The target was DNA-damage-inducible protein I from Gammaproteobacteria.

Target sequence: MRVEMIVKADGLPKDKFSLIEPEIQRRLSVIDPDVRVRIRKGENNHLEIMDKSKDNREKAHEILEEMFNEADEWLYN

Starting minibinder sequence: QPPNQTIIARKGKRDGVPEYYATYEPEPEAEDNGELAAAVRAALRANGLTNVTVVIEGDEDDEELRRRATLFGLFILFLSR

In silico complex, binder last:
Amino acid sequence: MRVEMIVKADGLPKDKFSLIEPEIQRRLSVIDPDVRVRIRKGENNHLEIMDKSKDNREKAHEILEEMFNEADEWLYN
Amino acid sequence: QPPNQTIIARKGKRDGVPEYYATYEPEPEAEDNGELAAAVRAALRANGLTNVTVVIEGDEDDEELRRRATLFGLFILFLSR
Repeated sequence: MRVEMIVKADGLPKDKFSLIEPEIQRRLSVIDPDVRVRIRKGENNHLEIMDKSKDNREKAHEILEEMFNEADEWLYN
Repeated sequence: QPPNQTIIARKGKRDGVPEYYATYEPEPEAEDNGELAAAVRAALRANGLTNVTVVIEGDEDDEELRRRATLFGLFILFLSR
């Protein structure tokens, strides 16, 4: 599995931005221990998920939805 | 005038692996491109994301693309908290 995320350059402070990759890696490792996560700043927000298995892509979607909905617990605490 | 932006959900393939992604475009579309796109926009508006148009570039019954567009909307909302 590969996940790429681009955060608009002024979208988050550096200390909050640095929390995103470890959190995604931790959560998605339950699906795929070898998941590759790439988070960077760029011009436009972007979110991409790559995996051969539809079931894995669906599980990743559910995990990331939950992660975003729980942001007060891991990003904005 | 706040700028309208278009969430575009696409599917592609890289090295034989399906890739599903969503992004903003700087020149937003005037209308959603079908019932699935309109449903995503309605759900995102109910969560507070109001200045967007949704475009799903793929099969009109592709629920994975709908989910990707919704997930991207949630991603945008969490960035603004």

All structures and binding outcomes here were predicted by computation, and none was measured in an assay.

## Variant 1: positions 18 and 78

The binder received asparagine in place of Pro18 and leucine in place of Phe78. Pro18, on its second strand, had only grazed the target; Phe78, on its second helix, had nestled among target Ile20, Phe68, Ala71, Trp74 and Leu75. The variant was far inferior by the score, so the starting design remained the parent, the design to beat. No reliable pose emerged. Leucine may have underfilled the hydrophobic patch, although neither replacement was tested alone.

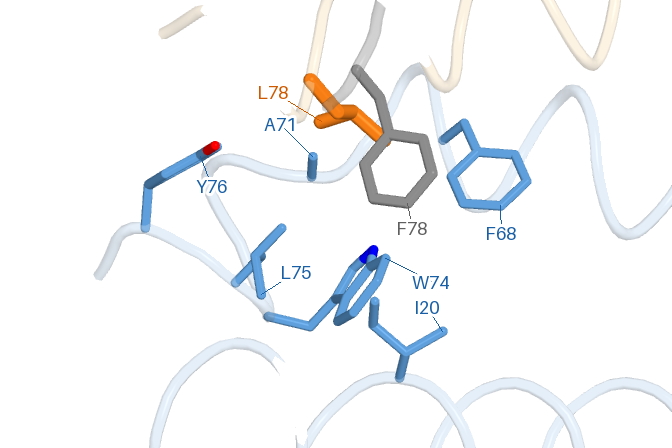
Leucine (orange, new) in place of Phe78 (gray, old), with target residues including Phe68 and Trp74 in blue. The close-ups each come from a single predicted structure, whose polar contacts are dashed; the description keeps to bonds found in a majority of the models.

## Variant 2: positions 24 and 72

Next came alanine in place of Tyr24, which had brushed target Asn44 and Asn45, and glutamine in place of Phe72, which had rested on target Asn45, His46 and Leu47. The pair was predicted to improve binding and was carried forward. Ala24 formed a backbone-to-backbone hydrogen bond with target Asn45, whose backbone also bonded to Gln72. Removing two bulky rings plausibly let the binder's strand pair further along the target's.

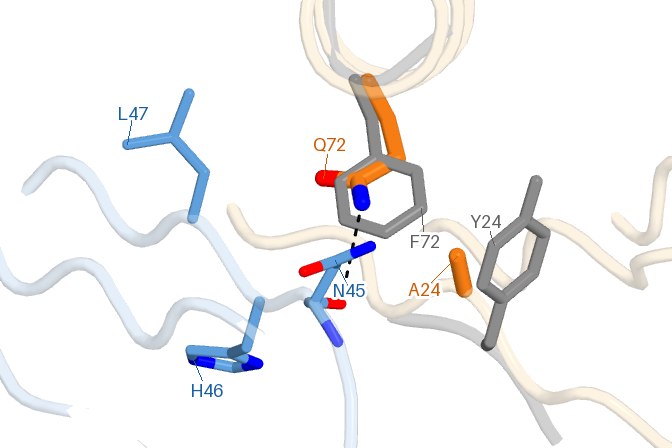
Glutamine in place of Phe72 and alanine in place of Tyr24, beside target Asn45, His46 and Leu47.

## Variant 3: positions 19 and 47

This variant had alanine in place of Glu19 and arginine in place of the binder's Asn47. Glu19 had touched target Met50 near the like-charged target Glu48; Asn47, in the first helix, had no lasting contact. Far superior by the score, the variant became the parent. Ala19 lay against target Glu48, and binder Pro18 gained a backbone hydrogen bond with target Asp51. Arg47 found no steady partner, so relief of charge repulsion was the likelier cause.

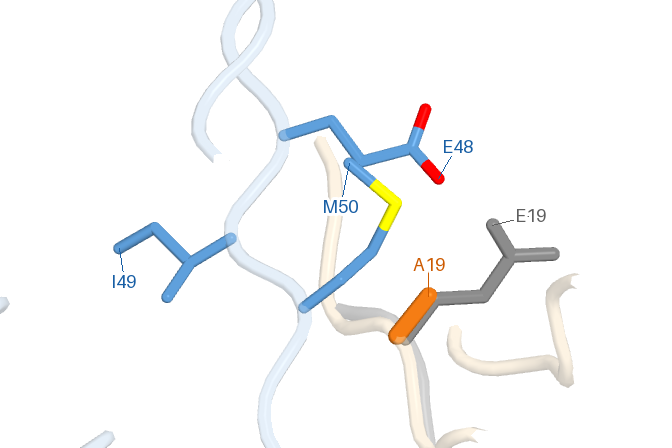
Alanine in place of Glu19, near target Glu48, Ile49 and Met50.

## Variant 4: positions 20 and 78

Phenylalanine in place of Tyr20 was combined with proline in place of Phe78. Tyr20 had paired its backbone with target Ile49 and leaned on target Arg57, while Phe78 had occupied the hydrophobic patch. The replacements were predicted to impair binding severely and were dropped. The binder could not be placed with confidence. Proline probably disturbed the helix as well as removing the ring, though the lost tyrosine hydroxyl may also have mattered.

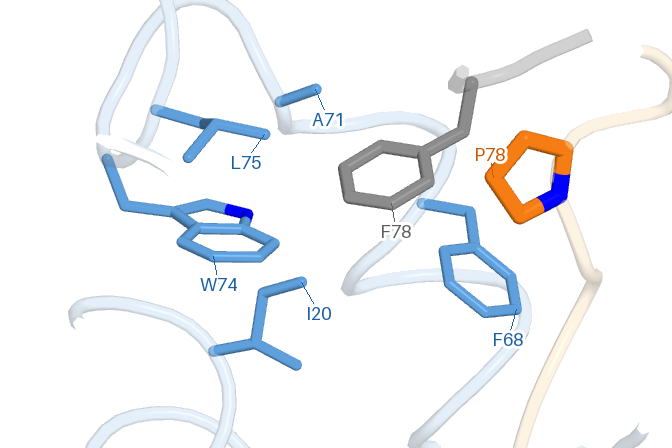
Proline in place of Phe78, overlaid on the parent's pose near target Phe68, Trp74 and Leu75.

## Variant 5: positions 25 and 68

The replacements were threonine in place of Glu25, which had skimmed target Asn44, and isoleucine in place of Arg68, which had touched target Leu47 and hydrogen-bonded to its backbone. The result was superior by the score and took over as parent. Ile68 fitted against target Leu47, Ile49 and His61, binder Arg67 gained a salt bridge with target Glu65, and Thr25 stayed peripheral. A branched hydrophobic side chain likely suited this largely nonpolar spot better than a charged one.

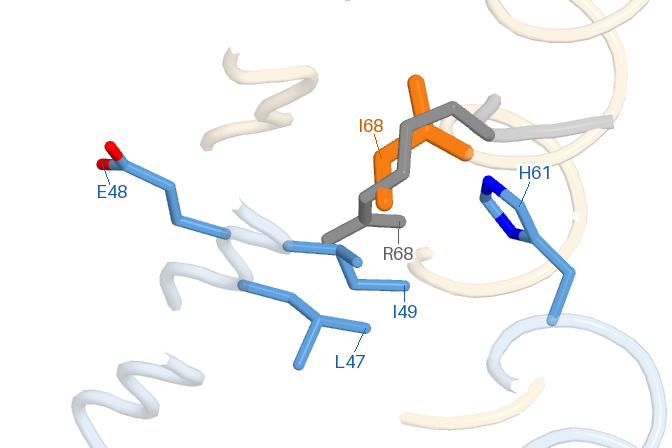
Isoleucine in place of Arg68, with target Leu47, Ile49 and His61.

## Variant 6: positions 71 and 74

The second helix took serine in place of Leu71 and isoleucine in place of Leu74. Both leucines had contacted target Glu65 and Phe68, with Leu71 also reaching target Leu47 and Leu64. By the score this was far inferior, and the parent stood. No dependable complex was modelled. Small, polar serine may have left a gap where Leu71 had spanned the target's strand and helix.

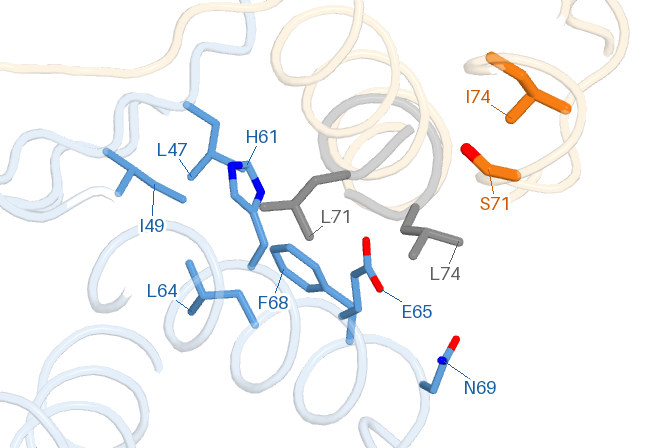
Serine in place of Leu71 and isoleucine in place of Leu74, overlaid on the parent's pose near target Leu47, Leu64 and Phe68.

## Variant 7: positions 24 and 64

Glycine in place of Ala24 came with tyrosine in place of Glu64. Ala24 had bonded to the backbone of target Asn45, and Glu64 had formed a salt bridge with target Arg57. Predicted binding was greatly impaired, and neither was kept. Gly24 preserved the backbone bond. Tyr64 contacted target Arg57, Glu58 and His61, but the salt bridge was gone, as were those of binder Arg67. Poorer charge pairing and a more flexible strand could both have contributed.

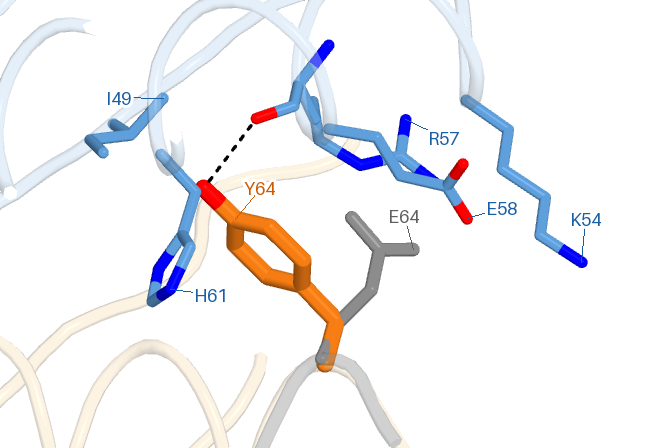
Tyrosine in place of Glu64, beside target Arg57, Glu58 and His61.

## Variant 8: positions 72 and 74

Here the binder carried serine in place of Gln72, previously against target Asn45, and valine in place of Leu74, previously against target Glu65 and Phe68. The variant was about level with the parent, which was retained. Ser72 hardly reached the target, and Val74 kept only target Phe68. The salt bridge to target Glu65 passed from binder Arg67 to binder Arg47. Both replaced positions appeared to tolerate smaller side chains.

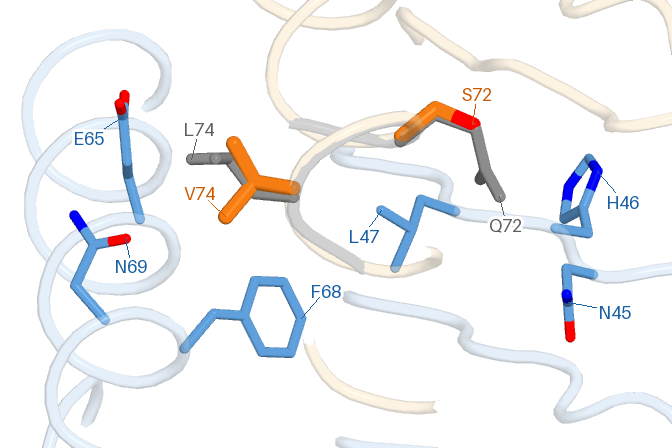
Valine in place of Leu74 and serine in place of Gln72, with target Asn45, Glu65 and Phe68.

## Variant 9: positions 18 and 20

The second strand received glutamate in place of Pro18 and tryptophan in place of Tyr20, residues whose backbones had paired with target Asp51 and Ile49, respectively. This variant was far inferior by the score and was set aside. Both backbone bonds survived, and both new residues touched target Arg57. Only a salt bridge from binder Arg67 to target Glu62 disappeared, so the contacts did not explain so large a drop.

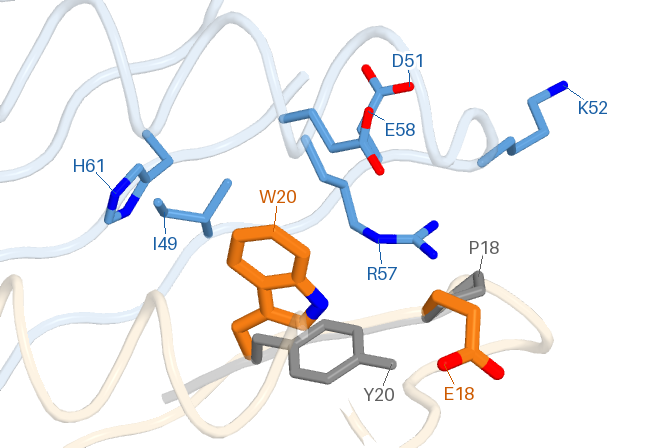
Tryptophan in place of Tyr20 and glutamate in place of Pro18, near target Ile49, Asp51 and Arg57.

## Variant 10: positions 14 and 26

Glycine in place of Arg14 was paired with alanine in place of Pro26. Arg14, on the first strand, had formed a salt bridge with target Glu48 and lain against target Met50; Pro26, in a loop, had grazed target Asn44. The combination was predicted to impair binding and was discarded. Gly14 scarcely reached target Met50, and Ala26 had no stable contact. Losing arginine's charge and reach was the likely cost.

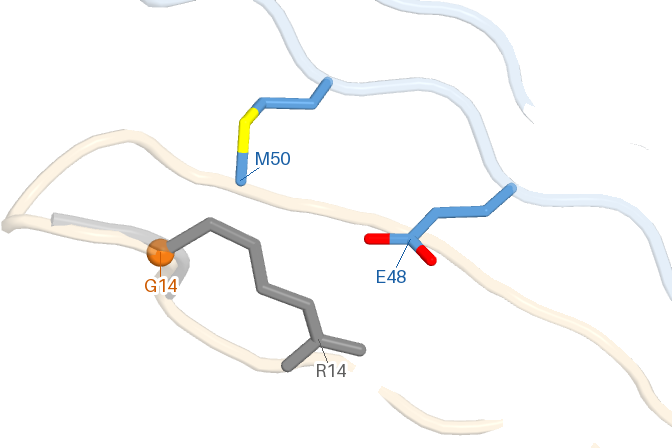
Glycine in place of Arg14, with target Glu48 and Met50.

## Variant 11: positions 18 and 22

This variant introduced aspartate in place of Pro18 and tyrosine in place of Ala22. Through their backbones, Pro18 had hydrogen-bonded to target Asp51, and Ala22 to target His46 and Leu47. A large predicted impairment of binding left the parent unchanged. Those bonds vanished: Asp18 merely brushed target Lys52, and Tyr22 sat against target His46 and Glu48. Either the bulky ring or the added charge might have disrupted the strand pairing.

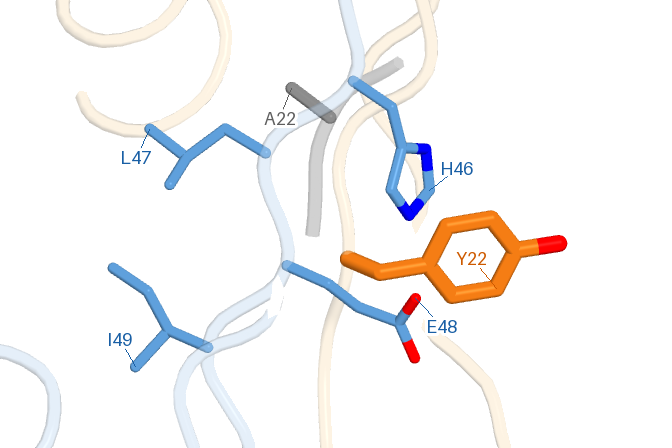
Tyrosine in place of Ala22 near target His46 and Glu48, with the parent overlaid on the new pose.

## Variant 12: positions 20 and 78

Phenylalanine in place of Tyr20 returned, now with aspartate in place of Phe78. Tyr20 had contacted target Ile49 and Arg57, and Phe78 had rested among target Phe68, Ala71, Trp74 and Leu75. The variant proved far inferior by the score and went no further. Its pose was uncertain. Burying a carboxylate in a hydrophobic patch would be costly, but the share owed to Phe20 remained unknown.

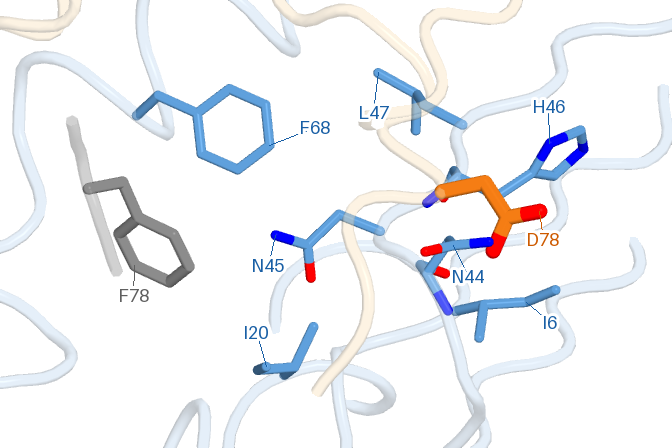
Aspartate in place of Phe78, overlaid on the parent's pose, with target Ile20, Leu47 and Phe68.

## Variant 13: positions 20 and 67

The binder took glutamate in place of Tyr20 and glutamate in place of Arg67. Tyr20 had leaned on target Arg57; Arg67 had touched target His61 and formed salt bridges with target Glu62 and Glu65. Together they were predicted to impair binding sharply, and both were dropped. No trustworthy pose was obtained. Glu67 may have been repelled by the target's acidic helix, with the missing ring at position 20 another possible cost.

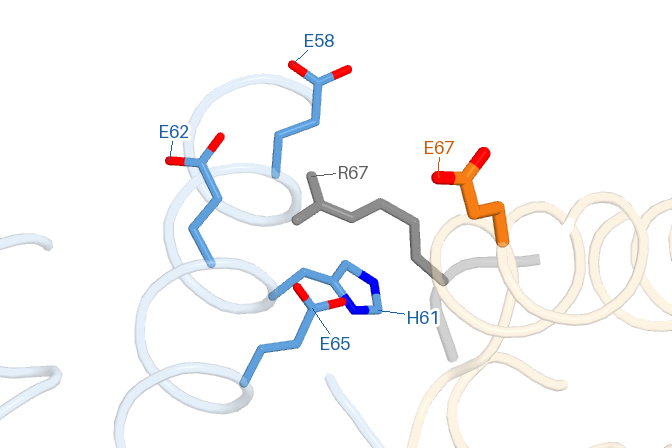
Glutamate in place of Arg67, overlaid on the parent's pose near target His61, Glu62 and Glu65.

## Variant 14: positions 19 and 75

Methionine in place of Ala19 accompanied methionine in place of Phe75. Ala19 had touched target Glu48 and Met50, and Phe75 had sat among target Met5, Val7, Asn45 and Phe68. Predicted binding was essentially unchanged, so the parent stayed. Met19 kept the same partners, while Met75 exchanged target Val7 for target Leu47. Position 19 seemed to accept a longer uncharged residue, and a flexible hydrophobic chain apparently could stand in for the ring at 75.

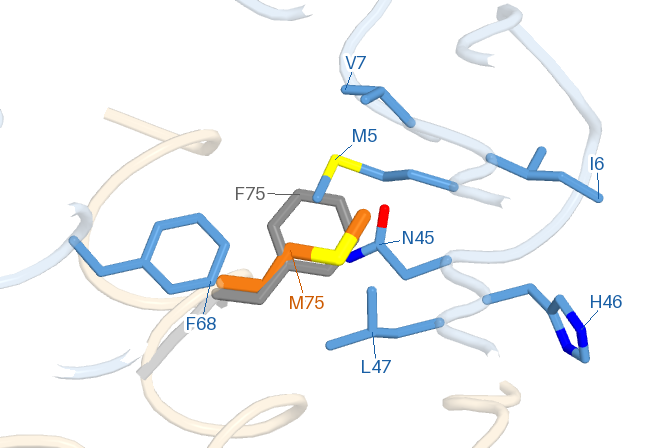
Methionine in place of Phe75, among target Met5, Val7, Leu47 and Phe68.

## Variant 15: positions 64 and 75

The replacements were aspartate in place of Glu64, the salt-bridge partner of target Arg57, and tyrosine in place of Phe75, which had lain by target Met5, Val7 and Phe68. Inferior by the score, the variant was not adopted. Asp64 kept the bridge, and Tyr75 hydrogen-bonded to the backbone of target Ile6 but lost target Val7. Binder Arg67 traded target Glu62 and Glu65 for Glu58. Burying a hydroxyl or shortening the acid may have outweighed the new bond.

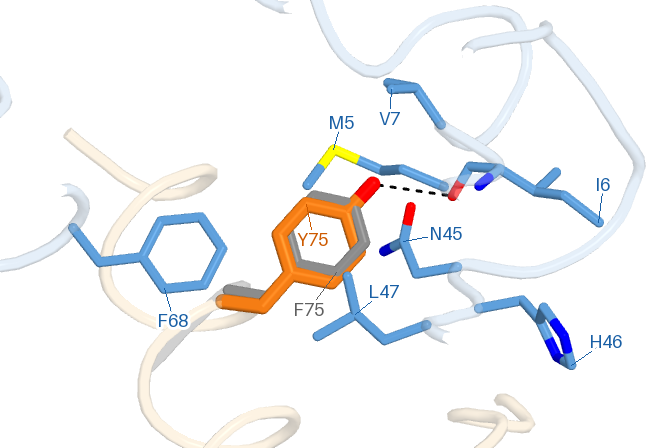
Tyrosine in place of Phe75, beside target Met5, Ile6, Val7 and Phe68.

## Variant 16: positions 17 and 78

Isoleucine in place of Val17 was tried with tyrosine in place of Phe78. Val17 had contacted target Met50, Asp51 and Lys52, and Phe78 the patch around target Trp74. The score hardly separated this variant from the parent, which was kept. Ile17 retained valine's partners. Tyr78 held target Phe68 and Ala71 and added Asn69, but left the target's Trp74 and Leu75. Keeping an aromatic ring probably made that shift tolerable.

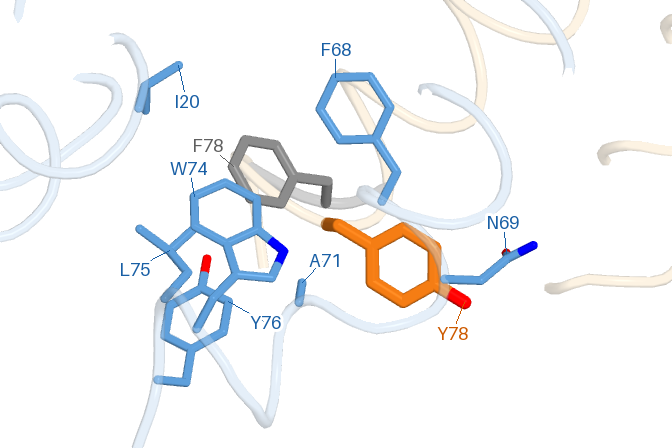
Tyrosine in place of Phe78, with target Phe68, Asn69, Ala71 and Trp74.

## Variant 17: positions 64 and 68

This variant had leucine in place of Glu64, which had paired with target Arg57, and asparagine in place of Ile68, which had fitted against target Leu47, Ile49 and His61. It was predicted to impair binding and was set aside. Leu64 touched target Arg57, Glu58 and His61 without a salt bridge, and Asn68 only skimmed target His61. The lost charge pair, the lost hydrophobic contact, or both could have been responsible.

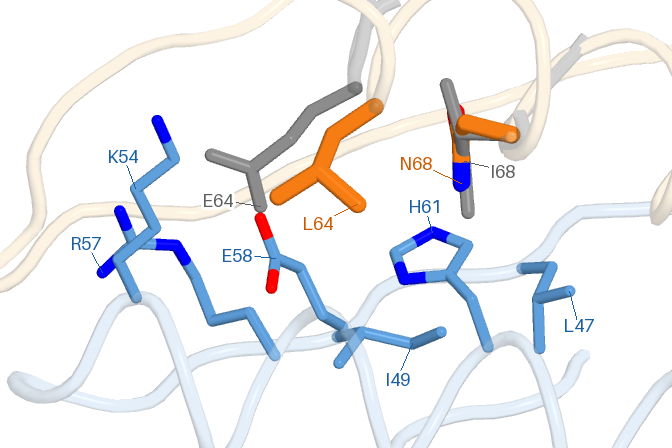
Leucine in place of Glu64 and asparagine in place of Ile68, near target Ile49, Arg57 and His61.

## Variant 18: positions 68 and 71

The second helix received methionine in place of Ile68 and tyrosine in place of Leu71. Ile68 had contacted target Leu47, Ile49 and His61; Leu71 had met target Leu47, Leu64, Glu65 and Phe68. By the score the variant was far inferior, and the parent remained. Met68 kept isoleucine's partners. Tyr71 hydrogen-bonded to target His61 but lost target Leu64 and Phe68, suggesting that its larger, polar-tipped ring did not fit leucine's space.

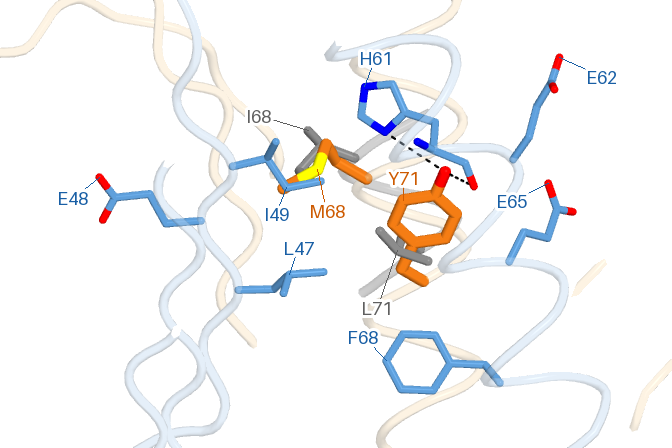
Tyrosine in place of Leu71 and methionine in place of Ile68, with target Leu47, His61 and Phe68.

## Variant 19: positions 14 and 67

Lysine in place of Arg14 came with glycine in place of Arg67. Arg14 had engaged target Glu48 and Met50, and Arg67 target His61, Glu62 and Glu65. Binding was predicted to stay about the same, and the parent was retained. Lys14 preserved both contacts, including the salt bridge, whereas Gly67 only grazed target His61. Either positive residue seemed to serve at 14, and the salt bridges of Arg67 appeared dispensable.

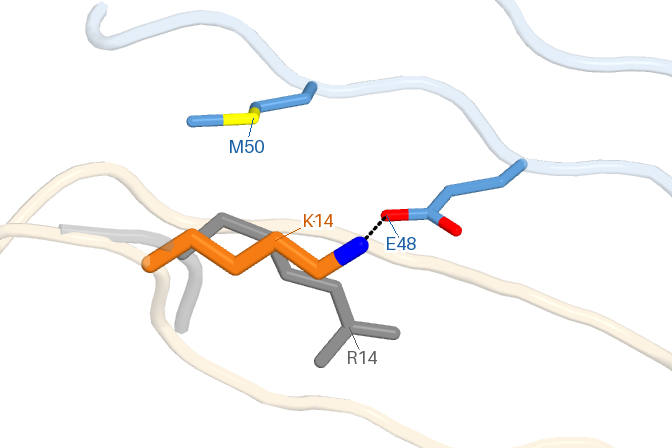
Lysine in place of Arg14, beside target Glu48 and Met50.

## The resulting design

The best design overall was variant 5, far superior to the start by the score. It carried Ala19, Ala24, Thr25, Arg47, Ile68 and Gln72, accumulated over variants 2, 3 and 5.

Final sequence: QPPNQTIIARKGKRDGVPAYYATATPEPEAEDNGELAAAVRAALRARGLTNVTVVIEGDEDDEELRRIATLQGLFILFLSR

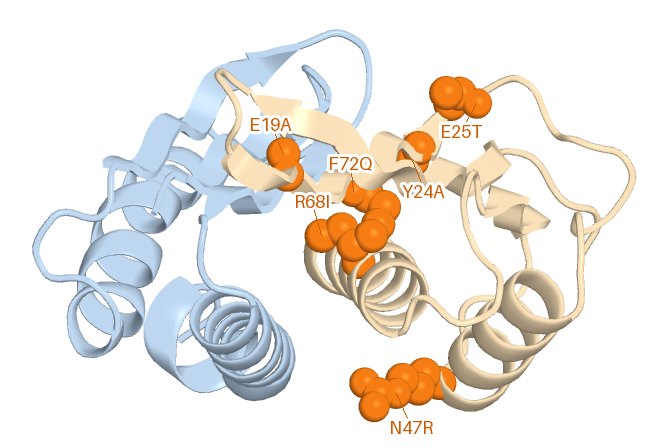
The whole final complex, with the target pale blue, the binder pale orange and side chains that differ from the start as orange spheres.

## What the predictions favored

The predictions favored a binder strand paired along the target's, with backbone hydrogen bonds from binder positions 18, 20, 22 and 24 to target Asp51, Ile49, Leu47 and Asn45. Proline, tyrosine, alanine and alanine served best there. Near target Glu48, the preference was for an uncharged residue at binder position 19 and arginine or lysine at 14.

The binder's helix supplied the hydrophobic contact: isoleucine at 68 against target Leu47 and Ile49, leucine at 71 against target Leu64 and Phe68, phenylalanine or methionine at 75 by target Met5, and an aromatic ring at 78 by target Phe68 and Ala71. Glutamate was favored at binder position 64, opposite target Arg57, while binder positions 67, 72 and 74 tolerated smaller residues.

Because replacements came in pairs, each preference was an inference. On that footing, the predictions argued against acids at binder positions 18, 19, 20, 67 and 78, bulk at 22, glycine at 14, small polar residues at 68 or 71, tyrosine at 64, 71 or 75, and loss of the ring at 78.